Q: What are the target and the starting design?

A: The target is a DUF1707 domain-containing protein, and the binder is an antibody Fv. Residues are numbered sequentially along each chain shown.

Target: MTDGDQGLEPRVEPRAGDADRESVAERLRIAAGDGRIDVAELEDRLDRAYTAKTYTELDALVADLPDEPSTDSRPLVLKTHMSSIKQNGRWTVPRKIIAECKVLSIAIDFTEASCAHRDVTLEASCGTGNVRVLVPRGWTVRIDGSSTNTGHISNKATAPADPTAPTLTIIGHPRAGHIKIKQPRRPR

Starting design: VH: EVQLVESGGVVVQPGGSLRLSCAASGFTIDETGISWVRQAPGKGLEWVSLIIVGIGSIYYADSVKGRFTISRDNSKNSLYLQMSSLRAEDTALYYCASNLYEVVDNKAHLKAVWGKGTTVTVSS VL: DIQMTQSPSSLSASVGDRVTITCQASQVVKNYLNWYQQKPGKAPKLLIYDATSLQTGVPSRFSGSGSGTDFTFTISSLQPEDIATYYCQQSYDPPLTFGPGTKVDIK

Predicted complex (target, then binder):
């Protein structure tokens, strides 16, 4: 008898590539940011994702997660070339905002927005246009160390920080234009 | 409601001058780039000029450089196209147009705004 | 200046047919390419922006693809109300040139 295996022979599956592993890792990071898994789970699943060899192994790591993030967790993407963009009025602030302009400007006004997150990241880049940011008084605004050309980043959000208010972290990459952060005038 | 309205198109003689107006409502002219686009009878669309009021940039098509000049009046939220040394080939329907982004429910949507146009006829 | 070409210059097709229009830029314009529909006596209507993004309220039978220099506009199932002239326009660098247009008719 040439076959002593009772149907338990391993199957050869196509191997996952580095791009597949990184895609799963990004989904896991989003899930942790959404609060669907905690930091300990994230670290464990990330280790398993980066050591996974098959699509079956990768799929198992995200099987209990939604295929798309909730509206609350998806980045707000404001990209333009020849038009201005305004984000103002009442809106829900996600954890991440991406602002990219070339010729014209992007304005982001948080003063009437609803923000449930303690930490928000704005990735901002501009050509000749500006990225203008208006934050409520009491918010903390910090410029991340990975920012470039920081002489073109102006943070005038100097009102005293409220420890219960969000922190807005700016990752800025201005070229000729500026990233400008301001606060409303003090009420009279 | 966002809107652009052109005016000032008339019949003029070759070599003459004319000023077109583009009045904006529902947004301010310094929020976006605004183009003039023309269409000769039975012909396609031809881009004429672009002004980006917010950064003071102005661009012209080669066919109109030196003859056409854009100006603005922020108090009237309006742009003007001053046309001089007019030629028969400048006969067209002239539009002003802009592409704006509006963000609704955390999603950016493009809103294209075109006027109905104003007709310029260069004829002897 | 960036020159824009379109092909074909005109076409006739039956209701329900798939219609394809191509647009080529003389220089790279990345994804800064718009598609407009124009009916006689009307201002142009934006259908597709940034090469692939469908304008709000535009039927899903319209689509755009491509990047760089080569772009395609598709009507998956031609309808009687789609009779119009279609223009591409690059929005990458002034002058913001239009293609010459493609007239679409029903057989």
């Amino acid at each position: 008898m040439t076959d002593g295996d009772q149907g338990l022979e391993p199957r050869v599956e196509p191997r996952a590539g580095d791009a597949d592993r990184e895609s799963v890792a990004e989904r896991l990071r989003i899930a942790a940011g959404d609060g669907r898994i905690d930091v300990a789970e994230l670290e464990d699943r990330l280790d398993r994702a980066y050591t996974a060899k098959t699509y079956t192994e990768l799929d198992a790591l995200v099987a209990d997660l939604p295929d798309e993030p909730s509206t609350d967790s998806r980045p707000l993407v404001l990209k333009t070339h020849m038009s201005s963009i305004k984000q103002n009025g009442r809106w829900t602030v996600p954890r991440k905002i991406i602002a990219e302009c070339k010729v014209l400007s992007i304005a982001i006004d948080f003063t009437e927005a609803s923000c449930a997150h303690r930490d928000v990241t704005l990735e901002a880049s501009c050509g000749t246009g500006n990225v203008r940011v208006l934050v409520p008084r009491g918010w903390t605004v910090r410029i991340d160390g990975s920012s470039t050309n920081t002489g073109h980043i102006s943070n005038k959000a100097t009102a005293p920080a409220d420890p219960t208010a969000p922190t807005l972290t700016i990752i800025g990459h201005p070229r000729a234009g500026h990233i400008k952060i301001k606060q409303p005038r003090r009420p009279r | 409601e966002v809107q652009l309205v052109e005016s000032g198109g008339v019949v003029v003689q070759p070599g003459g001058s004319l000023r077109l107006s583009c009045a904006a409502s529902g947004f301010t002219i310094d929020e976006t780039g605004i183009s003039w686009v023309r269409q000769a009878p039975g012909k396609g669309l031809e881009w004429v000029s672009l002004i980006i009021v917010g950064i003071g940039s102005i661009y012209y098509a080669d066919s109109v450089k030196g003859r056409f000049t854009i100006s603005r009046d922020n108090s009237k939220n309006s742009l003007y196209l001053q046309m001089s040394s007019l030629r028969a080939e400048d006969t067209a329907l002239y539009y002003c147009a802009s592409n704006l982004y509006e963000v609704v429910d955390n999603k950016a949507h493009l809103k294209a705004v075109w006027g109905k146009g104003t007709t310029v006829t260069v004829s002897s | 200046d960036i020159q824009m070409t379109q092909s074909p210059s005109s076409l006739s097709a039956s209701v329900g047919d798939r219609v394809t229009i191509t647009c080529q830029a003389s220089q790279v314009v990345k994804n800064y390419l718009n598609w407009y529909q124009q009916k006689p006596g009307k201002a142009p209507k934006l259908l597709i922006y940034d090469a692939t993004s469908l304008q709000t309220g535009v039927p899903s039978r319209f689509s755009g693809s491509g990047s760089g220099t080569d772009f395609t506009f598709t009507i998956s199932s031609l309808q009687p109300e789609d009779i119009a002239t279609y223009y591409c326009q690059q929005s990458y660098d002034p002058p913001l040139t239009f293609g010459p247009g493609t007239k679409v008719d029903i057989k």

All structures and binding effects here come from computation, not from experiment.

Q: How does the starting design sit?

A: It lies across the target's H81–S84 loop and the strand that follows. Heavy-chain E31 forms a salt bridge with target K86, Y101 rests against T80, S83 and I85, and I52 and I55 meet a second target loop around V103. Light-chain Y32 and Y92 lie against target H81.

Q: Is the heavy-chain E31T mutant predicted to strengthen or weaken binding?

A: It is predicted to strengthen it, and is carried forward. This CDR-H1 position gives up its salt bridge to target K86, but its backbone now hydrogen-bonds to target S83 and the backbone of S84. Heavy-chain N99 loses its bond to S83, while T32 settles against that serine and L50 and I52 against target M82. A shorter side chain may let the loops fit more closely.

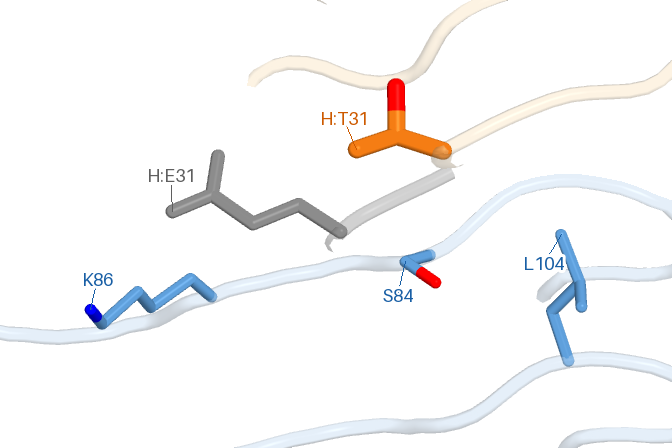
Heavy-chain E31T near target S84, K86 and L104, with the old side chain gray, the new one orange and the target blue. In every panel, a dashed line is a polar contact in that particular model; the discussion ignores those that don't recur across predictions.

Q: If heavy-chain L100F were made, would binding suffer?

A: Yes, predicted binding suffers badly, and no reliable pose emerges. L100, in CDR-H3, only grazes target S83, so lost contacts explain little. The rigid aromatic ring may not fit within the loop.

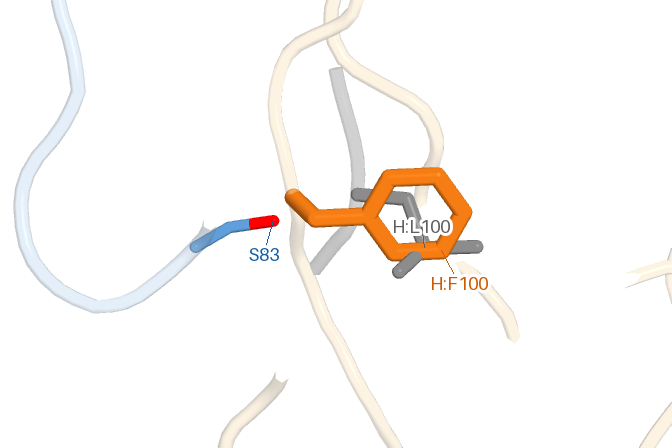
Heavy-chain L100F beside target S83, overlaid on the earlier pose.

Q: Is binding impaired by light-chain Y32S?

A: Yes, severely in the prediction, which leaves the antibody's placement uncertain. The CDR-L1 tyrosine lies against target H81, and serine is probably too short to supply that surface.

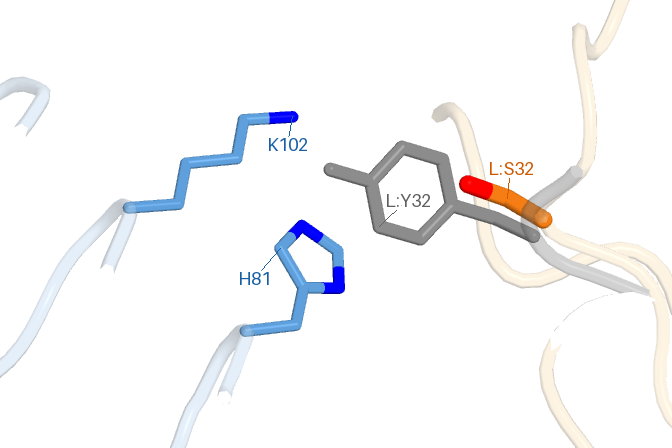
Light-chain Y32S near target H81 and K102, overlaid on the earlier pose.

Q: Where does heavy-chain G33A + light-chain S91K stand relative to the best design so far?

A: Far behind in predicted binding, with no dependable pose. Before the change, G33 in CDR-H1 pairs backbones with target M82, and the backbone of S91 in CDR-L3 bonds to target H81. An added methyl or a long, charged lysine could crowd this close approach, but their effects cannot be separated.

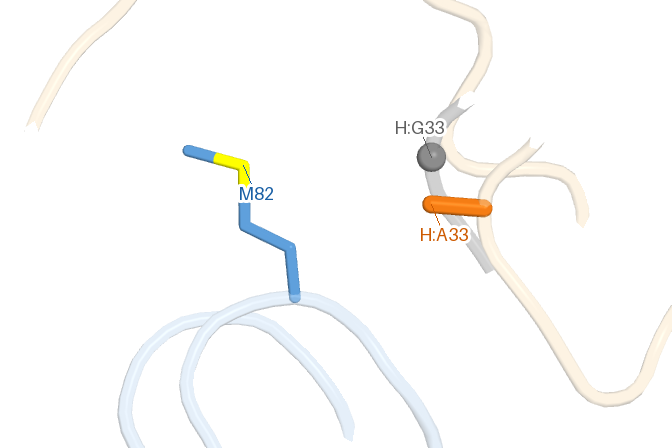
Heavy-chain G33A beside target M82.

Q: What does light-chain Y32R do to binding?

A: It greatly impairs predicted binding, and the pose is again unresolved. Arginine is long enough to reach target H81 as tyrosine does, but it brings positive charge near target K102, which may repel it.

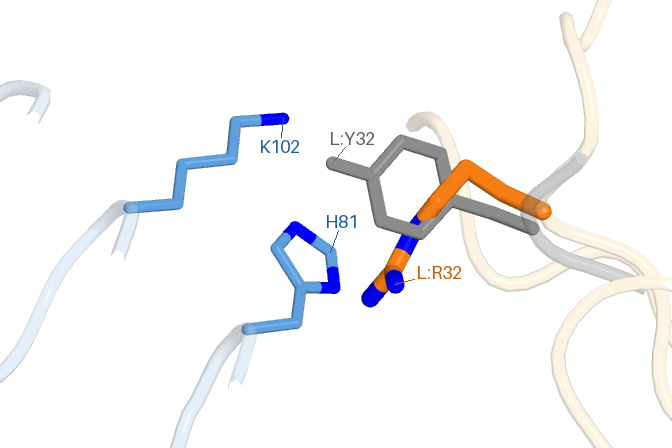
Light-chain Y32R near target H81 and K102, overlaid on the earlier pose.

Q: Does heavy-chain A108S enhance binding?

A: Yes, it enhances predicted binding and is kept. The CDR-H3 alanine only brushes target V77, L78 and I85. Serine pairs backbones with V77, rests on L78 and hydrogen-bonds to the backbone of K79, although heavy-chain V103 leaves target Q87. A small hydroxyl seems well suited to the exposed backbone groups along this strand.

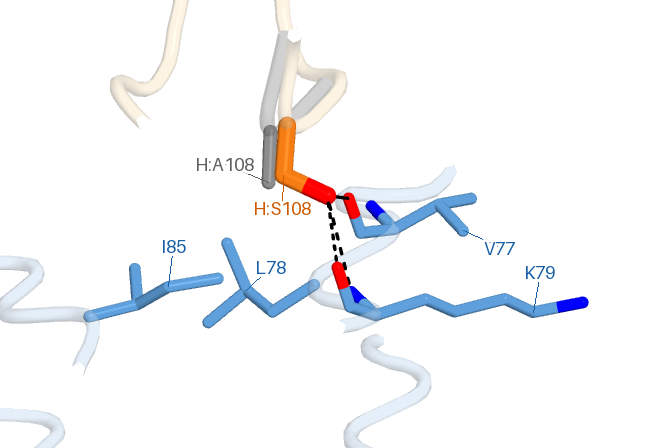
Heavy-chain A108S with target V77, L78, K79 and I85.

Q: Is heavy-chain L110P predicted to strengthen or weaken binding?

A: It is predicted to strengthen it, and joins the best design so far. Neither residue makes lasting contact with the target, so contacts do not explain the gain. Proline restricts the backbone and might steady CDR-H3.

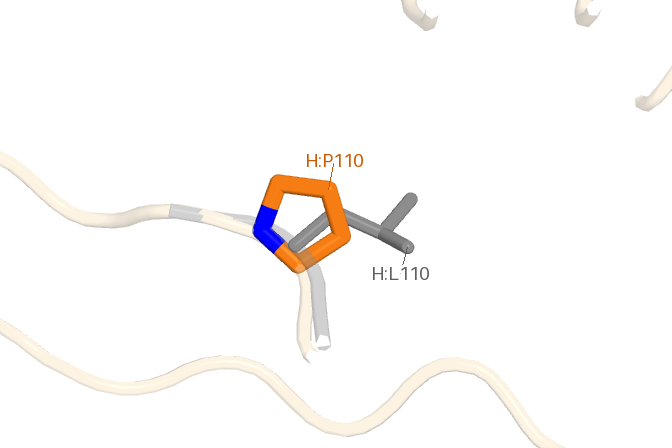
Heavy-chain L110P, with no target residue close enough to draw.

Q: Would binding suffer with heavy-chain I52M + G54F?

A: Yes, predicted binding falls steeply, and no trustworthy pose remains. In CDR-H2, I52 rests on target L104 and G54 just skims it. Losing isoleucine's branched shape or putting a ring where there was no side chain could spoil that fit; either may be responsible.

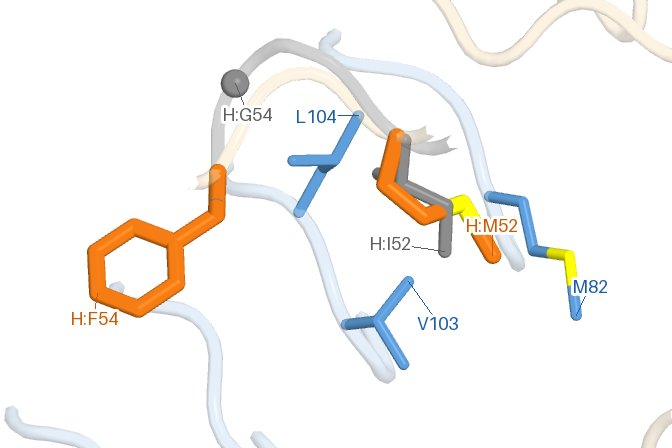
Heavy-chain I52M + G54F near target M82, V103 and L104, overlaid on the earlier pose.

Q: Is binding impaired by heavy-chain T31A + D105N?

A: No, predicted binding is preserved, and the best design so far stays unchanged. Alanine keeps the backbone pairing with target S84 but loses the bond to S83. In CDR-H3, position 105 only grazes target R74, whether charged or neutral. Unless the effects cancel, neither threonine's hydroxyl nor that charge matters much in this design.

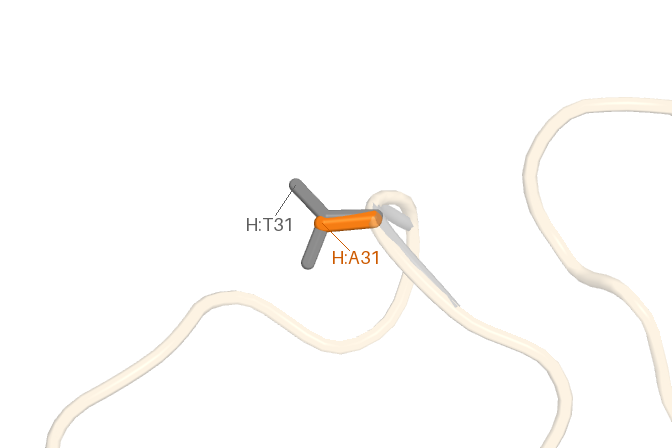
Heavy-chain T31A, with no target residue close enough to draw.

Q: How does heavy-chain N106G compare with the best design so far?

A: It falls behind in predicted binding. Glycine retains this CDR-H3 position's backbone pairing with target V77, but loses asparagine's contact with L76. That missing surface, perhaps with extra loop flexibility, is the likely cost.

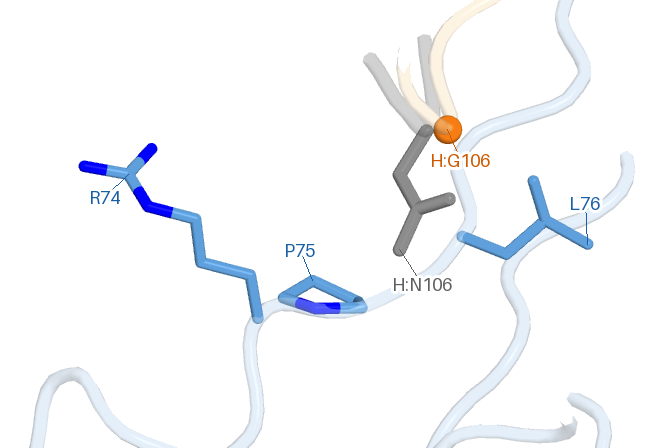
Heavy-chain N106G near target R74, P75 and L76.

Q: What does light-chain S91T do to binding?

A: It leaves predicted binding about the same and is not adopted. Both residues bond to target H81 through their backbone, and the extra methyl apparently fits without adding anything useful.

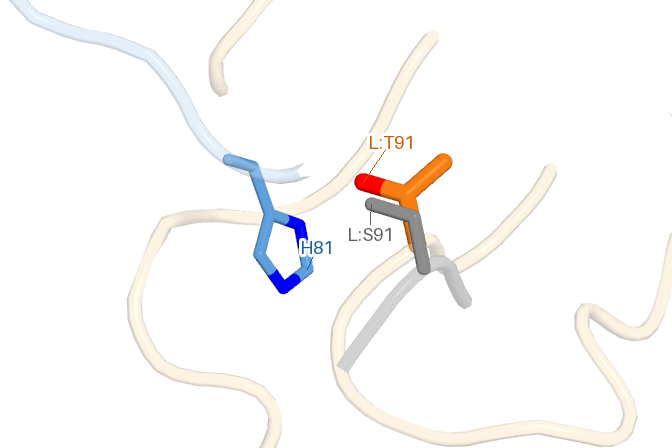
Light-chain S91T beside target H81.

Q: Does heavy-chain T32K + G54F enhance binding?

A: No, it sharply reduces predicted binding, and the pose shifts. T32 bonds to the backbone of target M82 and rests on S83, whereas lysine finds no steady partner. F54 moves onto target S84, and heavy-chain I55 and N99 pick up contacts with target S105 and M82. However, heavy-chain T31 and G33 lose their backbone pairings, and L50 leaves M82. Added bulk plausibly dislodges CDR-H1. Both mutants containing F54 fare poorly, but neither isolates it.

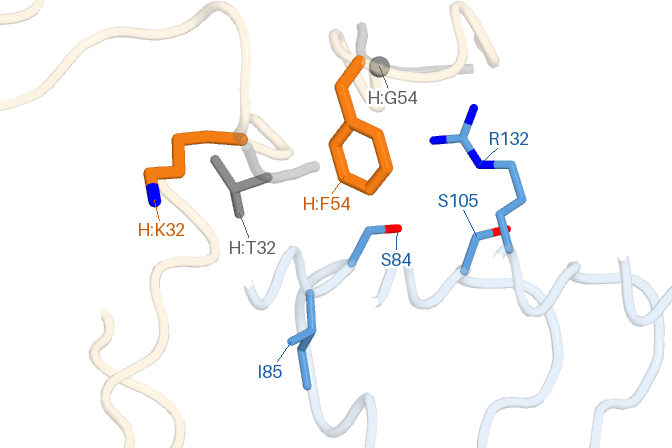
Heavy-chain T32K + G54F with target S84, I85, S105 and R132.

Q: Is heavy-chain T31N predicted to strengthen or weaken binding?

A: It is predicted to weaken it. Asparagine keeps the backbone pairing with target S84 and leans on that residue, but the bond to S83 disappears and heavy-chain T32 comes off S83. A new salt bridge between light-chain D93 and target K102 does not compensate. The alanine mutant also loses the S83 bond, so the disturbed neighbor is the likelier cause. Position 31 seems to prefer compact side chains.

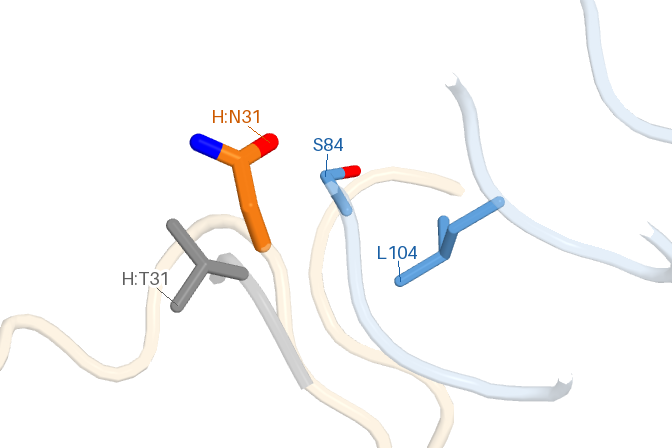
Heavy-chain T31N near target S84 and L104.

Q: If heavy-chain N99H + P110L were made, would binding suffer?

A: No, predicted binding holds steady, and the pair is not kept. At the start of CDR-H3, histidine trades a glancing contact with target S83 for packing against M82. Position 110 still has no steady target contact. Since proline outperformed leucine earlier, histidine may be offsetting its removal, though H99 is not assessed alone.

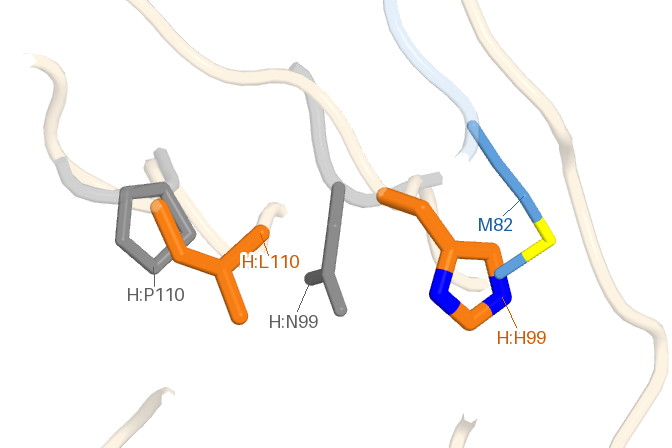
Heavy-chain N99H + P110L, with target M82.

Q: Is binding impaired by heavy-chain T32V + L100T?

A: Not at all; predicted binding is enhanced, and both replacements are carried forward. Valine has threonine's shape without its hydroxyl, so it loses the bond to target M82 and only brushes M82, S83 and L104. T100, like leucine, scarcely meets S83. The gains lie next door: heavy-chain Y101 now rests on target S84 and bonds to the backbone of K86, while heavy-chain V103 leaves target L78. The compact pair may let Y101 settle, but neither replacement can take sole credit.

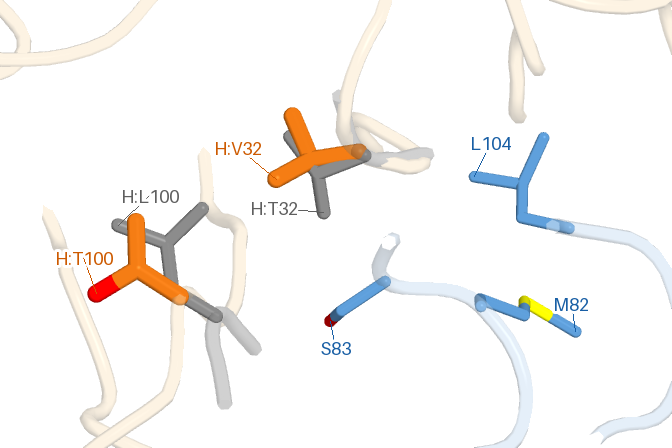
Heavy-chain T32V + L100T near target M82, S83 and L104.

Q: Where does heavy-chain K107I + light-chain Y32E stand against the best design so far?

A: Ahead in predicted binding, so both are kept. Position 107 in CDR-H3 only skims target V77 before and after. Glutamate preserves tyrosine's contact with target H81 and adds a salt bridge to K102. That fits the results for serine, which lacks reach, and arginine, which has the opposite charge. Still, removing the heavy-chain lysine may also contribute.

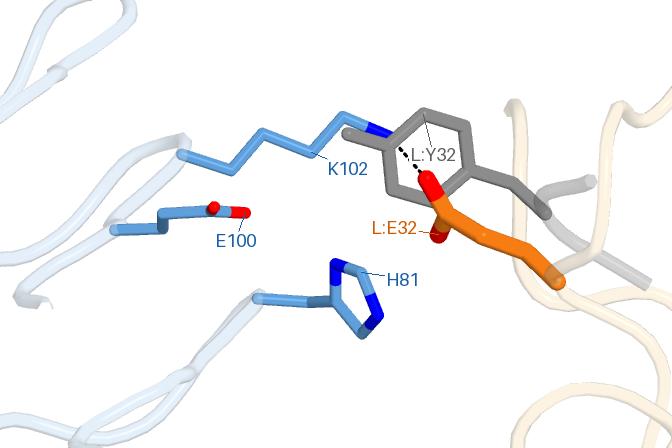
Light-chain Y32E near target H81, E100 and K102.

Q: What does heavy-chain G33Y + light-chain Y92M do to binding?

A: It impairs predicted binding. Y33 lies against target M82 but forfeits glycine's backbone pairing with it. In CDR-L3, methionine loses the bond from position 92's backbone to target K102 and only grazes H81. Heavy-chain I52 gains contacts with target M82 and V103, while Y101 swaps target S84 and K86 for a bond to T80. Light-chain E32 also comes off H81. The new contacts apparently cannot replace the old, though either replacement could be the cause.

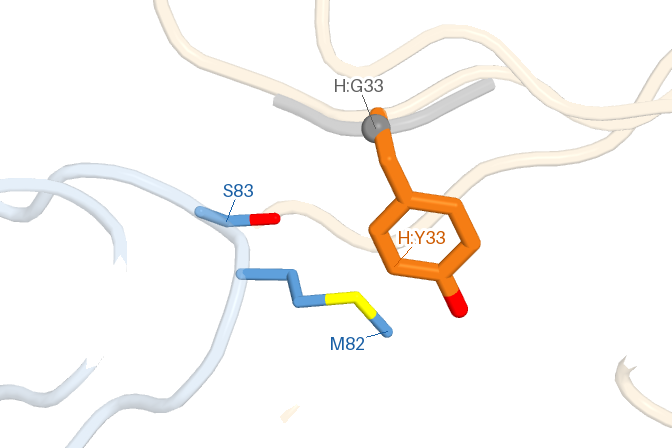
Heavy-chain G33Y near target M82 and S83.

Q: Which design is best overall?

A: The one with heavy-chain E31T + T32V + L100T + K107I + A108S + L110P and light-chain Y32E. It is predicted to bind far better than the start, with a confidently modelled interface.

Final design: VH: EVQLVESGGVVVQPGGSLRLSCAASGFTIDTVGISWVRQAPGKGLEWVSLIIVGIGSIYYADSVKGRFTISRDNSKNSLYLQMSSLRAEDTALYYCASNTYEVVDNISHPKAVWGKGTTVTVSS VL: DIQMTQSPSSLSASVGDRVTITCQASQVVKNELNWYQQKPGKAPKLLIYDATSLQTGVPSRFSGSGSGTDFTFTISSLQPEDIATYYCQQSYDPPLTFGPGTKVDIK

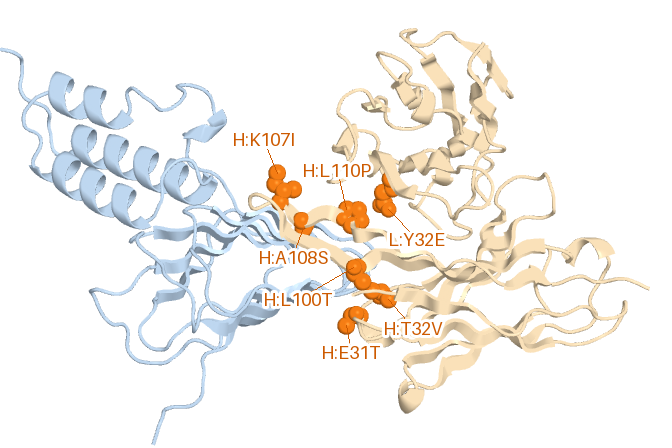
The final complex, with the target pale blue, the binder pale orange and side chains that differ from the start as orange spheres.

Q: What does this target want from a binder?

A: The predictions favor a close fit to its exposed backbone. Heavy-chain T31 and G33 pair with target S84 and M82, so keep position 31 compact and preferably leave 33 as glycine. Compact residues also suit heavy-chain 32 and 100. Along the target's L76–K79 strand, heavy-chain 106 benefits from asparagine's side chain and 108 from serine's hydroxyl. Proline at 110 appears to help indirectly.

Around those anchors, heavy-chain L50 and light-chain L96 give target M82 hydrophobic partners, heavy-chain I52 covers L104, and Y101 spans S84–K86. Light-chain 32 does best with a side chain that reaches target H81, and an acidic one can also engage K102. Light-chain D50 bonds to H81, and heavy-chain D105 forms a salt bridge with target R74, though neither contact is shown to be essential.

The predictions disfavor serine or arginine at light-chain 32, phenylalanine at heavy-chain 100 and glycine at heavy-chain 106. On the weaker evidence of paired replacements, also avoid added bulk at heavy-chain 32, 33 and 54, and lysine at light-chain 91.